Client: My target is NEDD8 from Sordariomycetidae: MLIKVRTLTGKEIELDIESDYKVSQIKEKVEEKEGIPPVQQRLIFGGKQMVDDKTAADYQLEGGSTLHLVLALRGGC

The starting design is an 87-residue minibinder: DHLSLREILNRVKEIRRLAKSGKLSKQQAINYIRLLQIYINRALDLREAEEKGEIEEEEGFSSEDYKAVMNFIFRVIDMLNAIIKAQ

Co-folded model of the target and the binder:
Amino acid sequence: MLIKVRTLTGKEIELDIESDYKVSQIKEKVEEKEGIPPVQQRLIFGGKQMVDDKTAADYQLEGGSTLHLVLALRGGC
Amino acid sequence: DHLSLREILNRVKEIRRLAKSGKLSKQQAINYIRLLQIYINRALDLREAEEKGEIEEEEGFSSEDYKAVMNFIFRVIDMLNAIIKAQ
Repeated sequence: MLIKVRTLTGKEIELDIESDYKVSQIKEKVEEKEGIPPVQQRLIFGGKQMVDDKTAADYQLEGGSTLHLVLALRGGC
Repeated sequence: DHLSLREILNRVKEIRRLAKSGKLSKQQAINYIRLLQIYINRALDLREAEEKGEIEEEEGFSSEDYKAVMNFIFRVIDMLNAIIKAQ
């Protein structure tokens, strides 16, 4: 299924995923396209943060679903 | 500092008002998006801590209210991006 990941600057990334993909695998696909490490990614769908061990099916993602990508702001560098 | 979900909501409402006024410059809109990212991260951290039982749920704010605030912030970001793109 084709989903969209929208950044805070309005850029949309299109990903081809399967319903059994884990959120961690979706983050890896985002890294391939944008160069952002998965540990810095927070993916949000329907106002709820997605958990790495859950699947696309667990969040009921469909073709045309839009996720929001937010960069984690950790002060512990 | 202990920014609550209520305080975040109030600040986002003000940003939305400014965005609707038509008076924000392109640079101001960019700066507000950066601020909204900080608010999103704070709200997500609060929700995670509540779900883990590390803090109490904010009075008057359910899980549906968290979703509504998050969706509201993203709508305001869309308004700000429209200002930036309108030149």

How does it sit on the target?

Consultant: All the structures and binding effects here are computed predictions, not measurements. The binder lays its second and third helices across NEDD8's sheet and neighbouring loops. Its Phe74 covers a largely hydrophobic patch formed by target Leu8, Ile44, His68 and Val70, with binder Ile40, Leu44 and Ile77 alongside. Binder Asn41, Asp45 and Glu48 engage target Arg42, while binder Asp78 pairs with target Arg6.

Client: What happens with Ile33Arg, Lys67Tyr and Met70Ile in the binder?

Consultant: This mutant ranks better and becomes the parent, the design that further mutations build on. Ile33 only grazes target Leu8, whereas Arg33 rests against target Thr9. Positions 67 and 70 stay on target Gly47, and Tyr67 also reaches target Lys48. Removing a positive charge near that lysine may help, but the three effects cannot be separated.

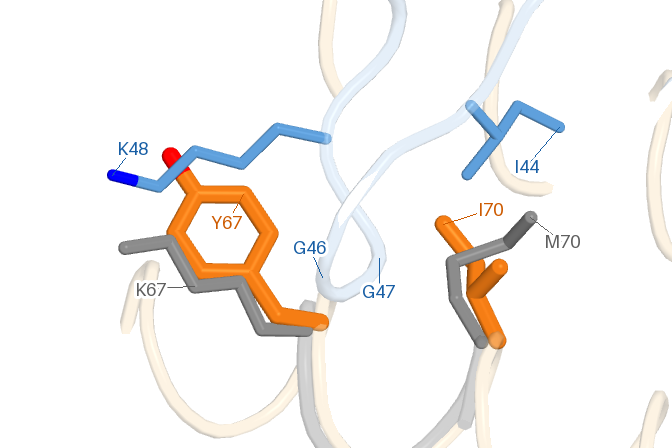
Lys67Tyr and Met70Ile beside target Ile44, Gly46, Gly47 and Lys48, with old side chains gray, new ones orange and target residues blue. Only one of the repeated predictions is pictured each time, with dashes for its possible hydrogen bonds; only those that persist from model to model count as bonds in the text.

Client: And Leu44Asp, Ile70Gln and Asp78Gln?

Consultant: Predicted affinity decreases sharply, and no reliable binding pose emerges. In the parent, Leu44 touches target Arg42 and Ile44, Ile70 meets target Gly47, and Asp78 pairs with target Arg6. Giving up hydrophobic surface and a salt bridge together is a plausible cause.

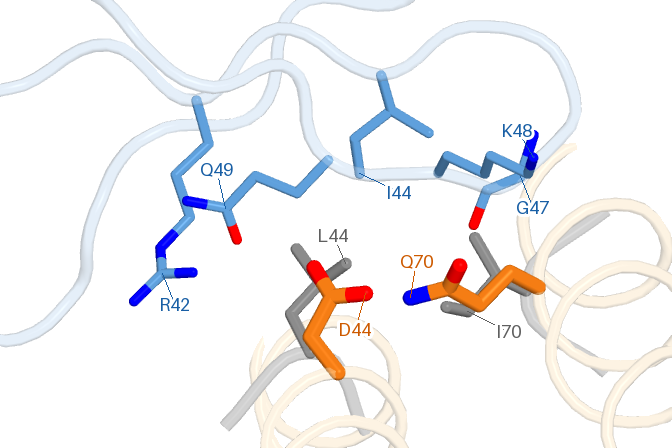
Leu44Asp and Ile70Gln near target Arg42, Ile44 and Gly47.

Client: What about Asn41Asp, Leu44Ile, Asp78Pro and Asn81Ser?

Consultant: The mutant ranks far worse and cannot be placed with confidence. The parent's Asn41 and Asn81 hydrogen-bond to the backbone of target Leu71 and Leu8, respectively. Aspartate lacks asparagine's donor group, and proline could distort helix 3 while removing the charge facing target Arg6.

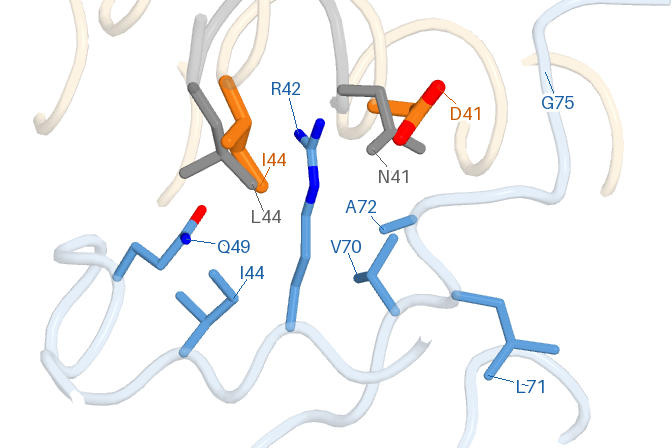
Asn41Asp and Leu44Ile near target Arg42, Ile44 and Leu71.

Client: How do Arg33Pro, Tyr67Phe, Ile70Val and Phe74Trp fare?

Consultant: They make a much poorer predicted binder. Trp74 leaves target Ile44 and spreads to target Thr7 and Leu69, while Val70 picks up that isoleucine and Phe67 keeps the tyrosine's contacts. Position 33 shifts from target Thr9 to Leu8. Proline may strain helix 2, or tryptophan may be too bulky.

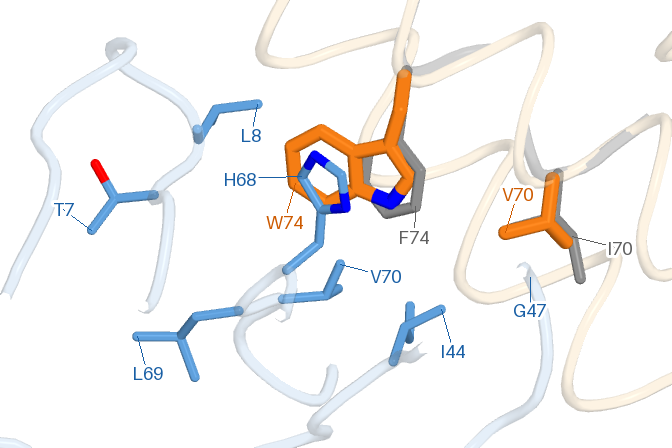
Phe74Trp and Ile70Val among target Leu8, Ile44, His68 and Val70.

Client: What do Gln37His and Tyr67Ala do?

Consultant: Predicted affinity increases, and this becomes the parent. His37 keeps glutamine's contacts with target Leu8 and Leu73, and adds both packing and a backbone hydrogen bond at target Leu71. That may explain the gain, though the mutations come together. Ala67 still touches target Gly47 and Lys48, so the ring seems dispensable.

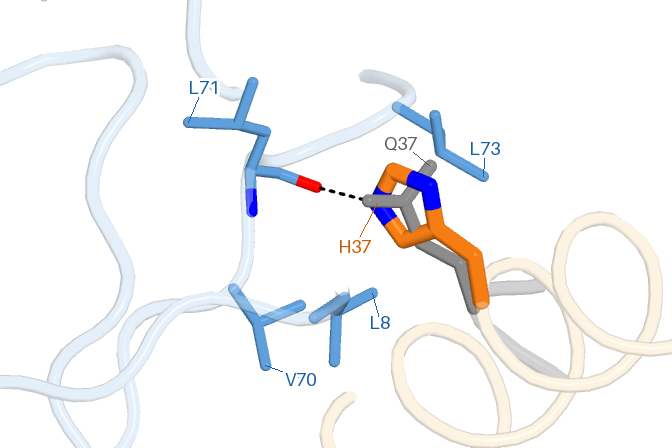
Gln37His beside target Leu8, Leu71 and Leu73.

Client: And Arg33Tyr with Ile40Glu?

Consultant: That pair ranks far worse. Tyr33 trades target Thr9 for Leu8, and binder Asn71 loses its hydrogen bond to the backbone of target Gly47. Glu40 stays against target Val70, where a charge probably suits the nonpolar surface less well than isoleucine.

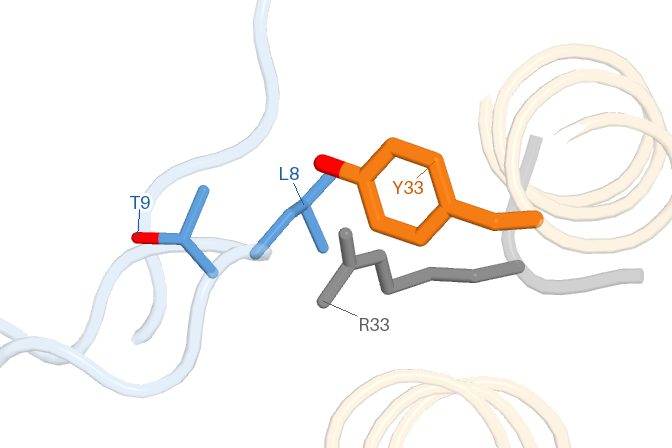
Arg33Tyr beside target Leu8 and Thr9.

Client: What if Arg33Tyr comes with Phe74Tyr?

Consultant: Predicted affinity again decreases greatly. Tyr33 makes the same shift, the same Asn71 bond disappears, and Tyr74 loses target Ile44. The shared mutation casts suspicion on Tyr33, although it never appears alone.

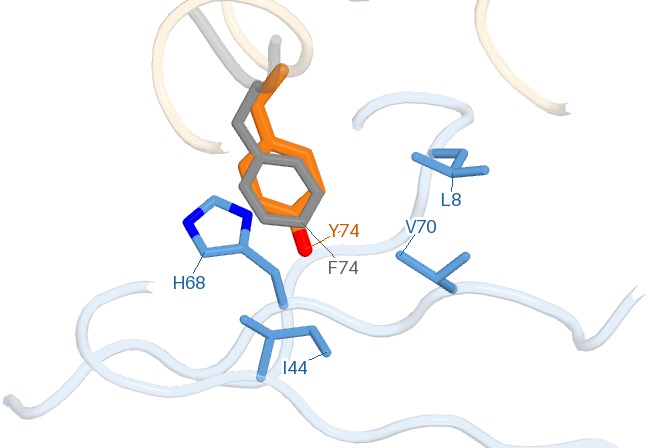
Phe74Tyr among target Leu8, Ile44, His68 and Val70.

Client: How about Glu56Pro, Ile77Val and Asp78Glu?

Consultant: The ranking is about the same, so the parent stays. Val77 still meets target Leu8, and Glu78 preserves the salt bridge to target Arg6. Position 56 lies in a loop without lasting target contact.

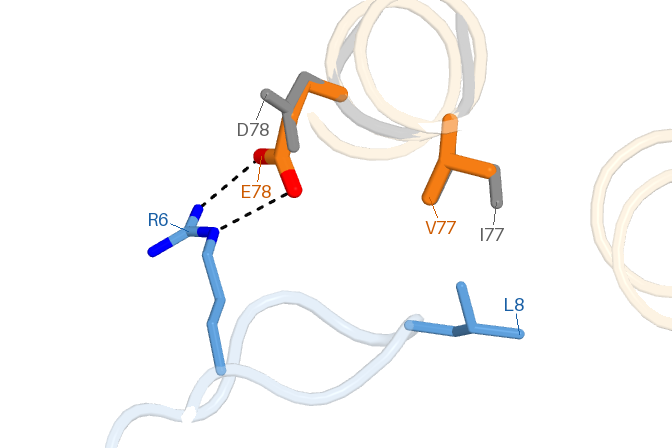
Ile77Val and Asp78Glu beside target Arg6 and Leu8.

Client: And Gln27Arg with Asp78Glu?

Consultant: Predicted affinity is essentially unchanged, and neither is kept. Position 27 stays off the interface, and either acid at 78 appears able to reach target Arg6.

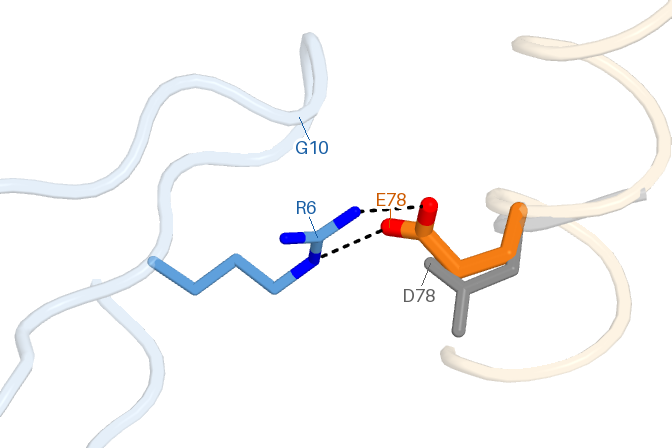
Asp78Glu near target Arg6 and Gly10.

Client: What comes of Leu44Ser and Arg47Tyr?

Consultant: The mutant ranks about level with the parent, which stays. Ser44 only brushes target Arg42 and Ile44, where leucine fits closely. However, Tyr47 and binder Glu51 now engage target Lys48, and binder Asn41 adds a hydrogen bond to the backbone of target Leu73. These gains may offset the loss.

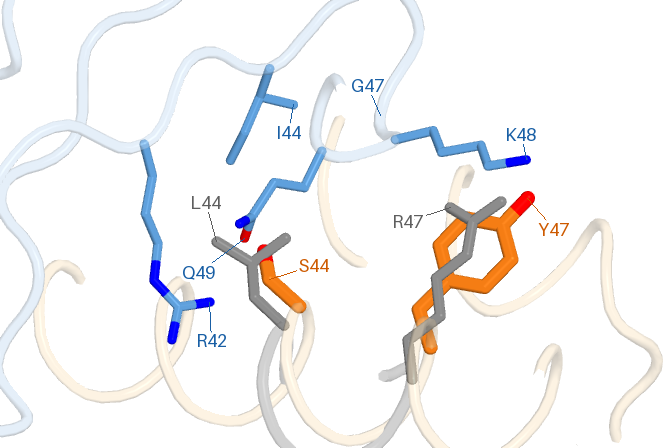
Leu44Ser and Arg47Tyr near target Arg42, Ile44 and Lys48.

Client: What about Asn41Ala, Arg47Val, Glu48Gln and Phe74Asn?

Consultant: This is a far poorer predicted binder, with no dependable pose. The mutations remove Asn41's hydrogen-bonding group, Glu48's charge opposite target Arg42, and the ring covering the hydrophobic patch. Any could contribute, while Arg47 has no stable contact to lose.

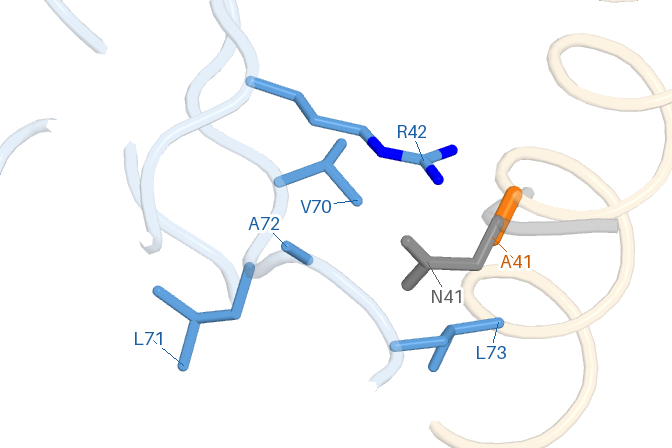
Asn41Ala near target Arg42, Leu71 and Leu73.

Client: And His37Asn with Ile38Phe?

Consultant: It ranks worse. Asn37 retains target Leu8 but loses target Leu71 and Leu73, including the backbone hydrogen bond, perhaps because it is too short. Phe38 touches target Leu73 as isoleucine does.

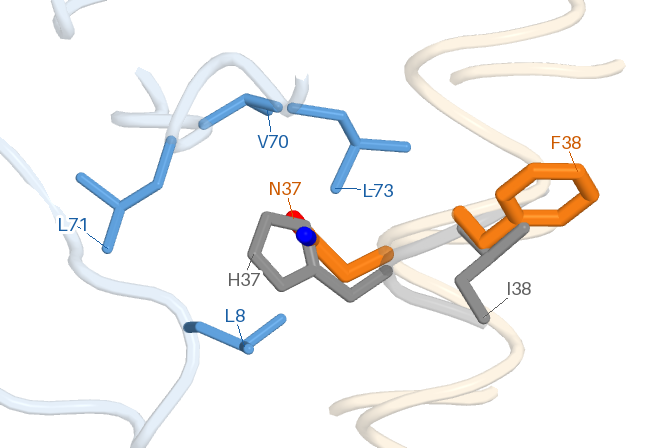
His37Asn and Ile38Phe beside target Leu8, Leu71 and Leu73.

Client: How do Arg33Ser, His37Thr and Asn81Arg compare?

Consultant: They bring a large decrease in predicted affinity. Ser33 lets go of target Thr9, and Thr37 keeps only target Leu8. Arg81 preserves the backbone hydrogen bond and touches more of that loop, but its positive charge sits close to target Arg6 and probably repels it.

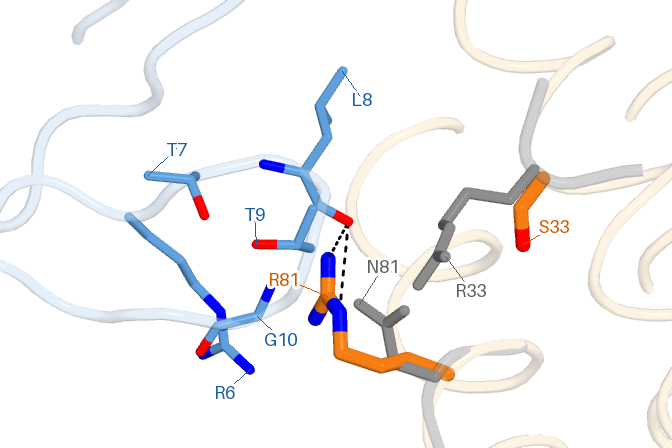
Asn81Arg and Arg33Ser near target Arg6, Leu8, Thr9 and Gly10.

Client: What about His37Glu and Ala67Arg?

Consultant: The result is a poorer predicted binder. Glu37 also loses target Leu71 and Leu73, again suggesting that histidine fits this site. Arg67 gains a hydrogen bond to the backbone of target Gly46 but leaves target Lys48.

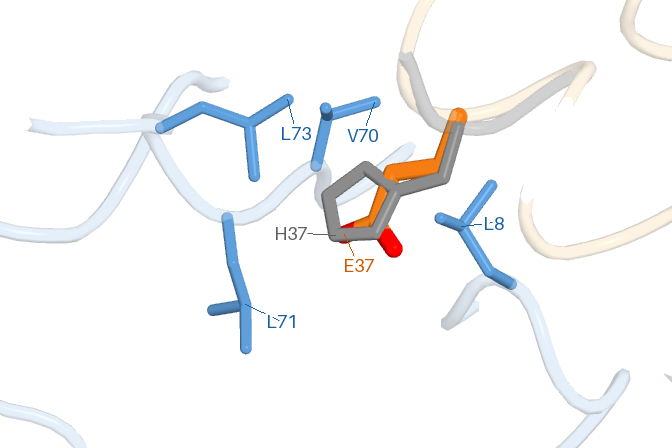
His37Glu beside target Leu8, Leu71 and Leu73.

Client: And Arg47Ser with Ala67Asp?

Consultant: The ranking hardly moves, and the parent stays. Asp67 and binder Glu51 form salt bridges with target Lys48, while Ser47 remains off the interface and His37 loses its packing against target Leu71. Exposed salt bridges often add little because water competes for the charges.

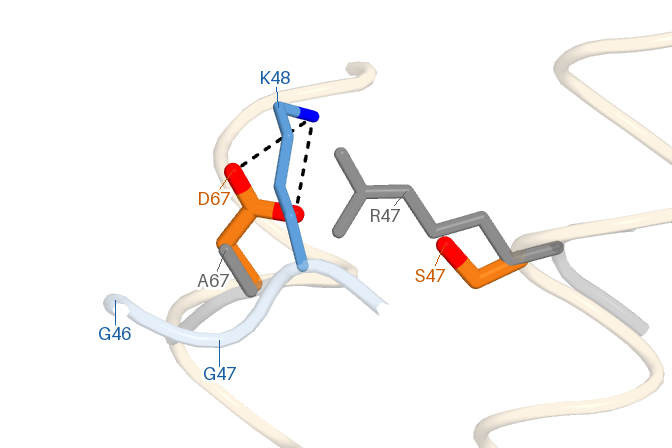
Ala67Asp and Arg47Ser near target Gly46, Gly47 and Lys48.

Client: What do Ala67Gln and Ile70His give?

Consultant: The mutant ranks far worse. His70 reaches target Ile44 and hydrogen-bonds to target His68, while Gln67 shifts to target Gly46. Elsewhere, Arg33 loses target Thr9, Asn71 its bond to target Gly47, and Phe74 its contact with target Ile44. The new contacts seem to disturb the wider fit.

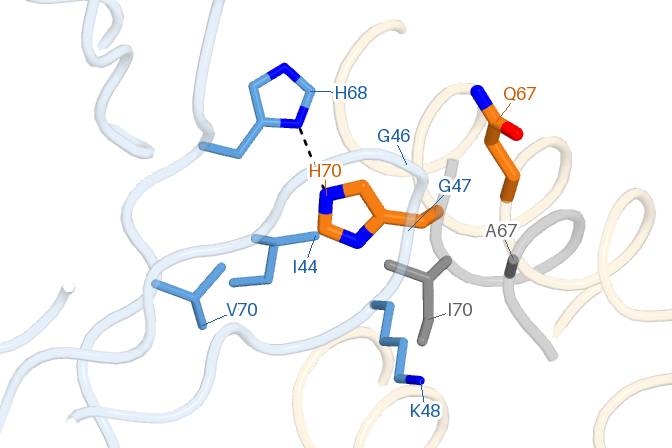
Ile70His and Ala67Gln near target Ile44, Gly46, Gly47 and His68.

Client: How about Phe74Asn and Ile77Leu?

Consultant: Predicted affinity decreases. Of the patch beneath phenylalanine, Asn74 touches only target His68, although binder Ile70 now reaches target Ile44. Leu77 stays on target Leu8. A polar amide may be ill suited to these hydrophobic surroundings.

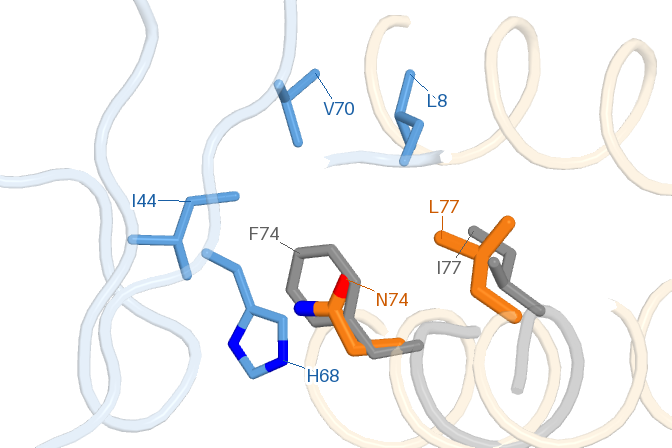
Phe74Asn and Ile77Leu among target Leu8, Ile44, His68 and Val70.

Client: And Asp1Ser, Phe74Leu, Ile77Val and Asp78Glu?

Consultant: This is a better predicted binder and becomes the parent. Leu74 touches only target His68 and Ile70 reaches target Ile44, just as with Asn74, so those contacts don't explain the gain. Leucine's hydrophobicity may matter. Val77 keeps target Leu8, Glu78 adds packing to its salt bridge with target Arg6, and Ser1 is off the interface. Val77 and Glu78 look neutral in earlier mutants, which points toward Leu74 without isolating it.

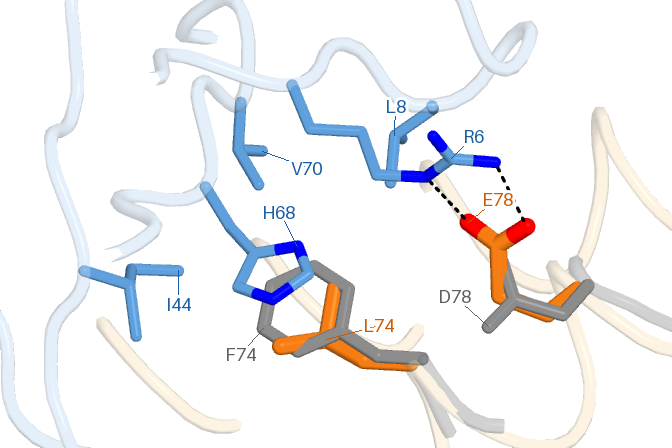
Phe74Leu and Asp78Glu near target Arg6, Ile44 and His68.

Client: What about Ile40Val, Asn41Tyr and Asp45Trp?

Consultant: They rank far worse. Val40 still meets target Val70, but Tyr41 lacks asparagine's hydrogen bonds to target Arg42 and Leu71. Trp45 makes no lasting contact, and the salt bridges from binder positions 45 and 48 to target Arg42 vanish. Dismantling that polar network is the likely cause.

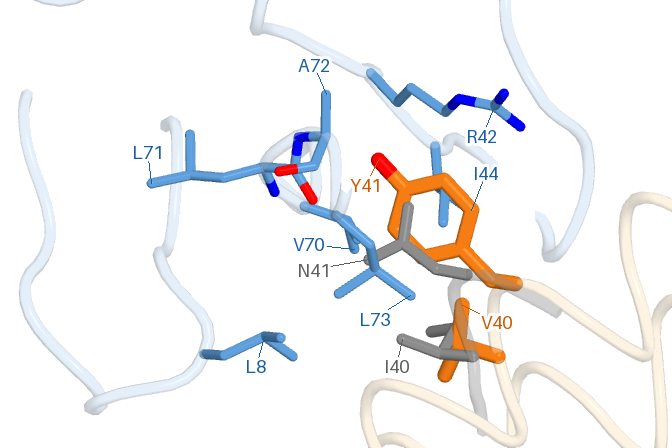
Asn41Tyr and Ile40Val near target Arg42, Val70, Leu71 and Leu73.

Client: Which design is best overall?

Consultant: It carries Asp1Ser, Ile33Arg, Gln37His, Lys67Ala, Met70Ile, Phe74Leu, Ile77Val and Asp78Glu. It ranks far better than the start, with a confidently predicted interface. Its sequence is: SHLSLREILNRVKEIRRLAKSGKLSKQQAINYRRLLHIYINRALDLREAEEKGEIEEEEGFSSEDYAAVINFILRVVEMLNAIIKAQ

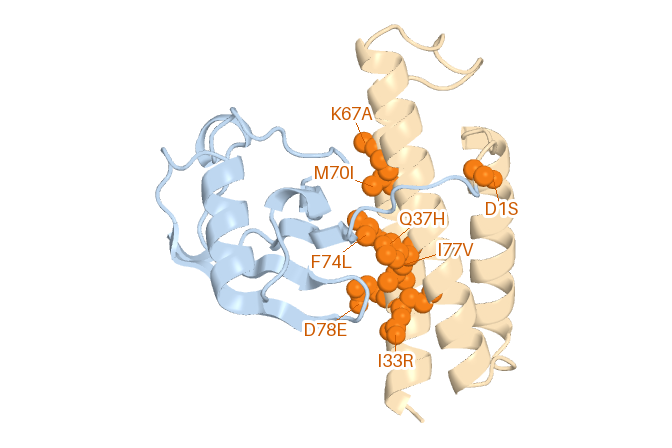
The final complex, with the target pale blue, the binder pale orange and side chains that differ from the start as orange spheres.

Client: So what does this target want from a binder?

Consultant: The predictions favor a hydrophobic centre bordered by well-placed polar groups, though each preference is inferred from combined mutations. On binder helix 2, they favor His37 and Asn41 bonding to the backbone of target Leu71, acids at 45 and 48 facing target Arg42, and Arg33 beside target Thr9. On helix 3, they favor asparagines at 71 and 81 for backbone hydrogen bonds, and either acid at 78 for target Arg6.

Moderately sized nonpolar side chains at binder positions 40, 70, 74 and 77 suit the patch of target Leu8, Ile44, His68 and Val70, and alanine suffices at binder position 67. The predictions disfavor prolines in the contact helices, charges in the hydrophobic centre, larger rings at 74, a positive charge beside target Arg6, and bulky replacements for the polar residues around target Arg42.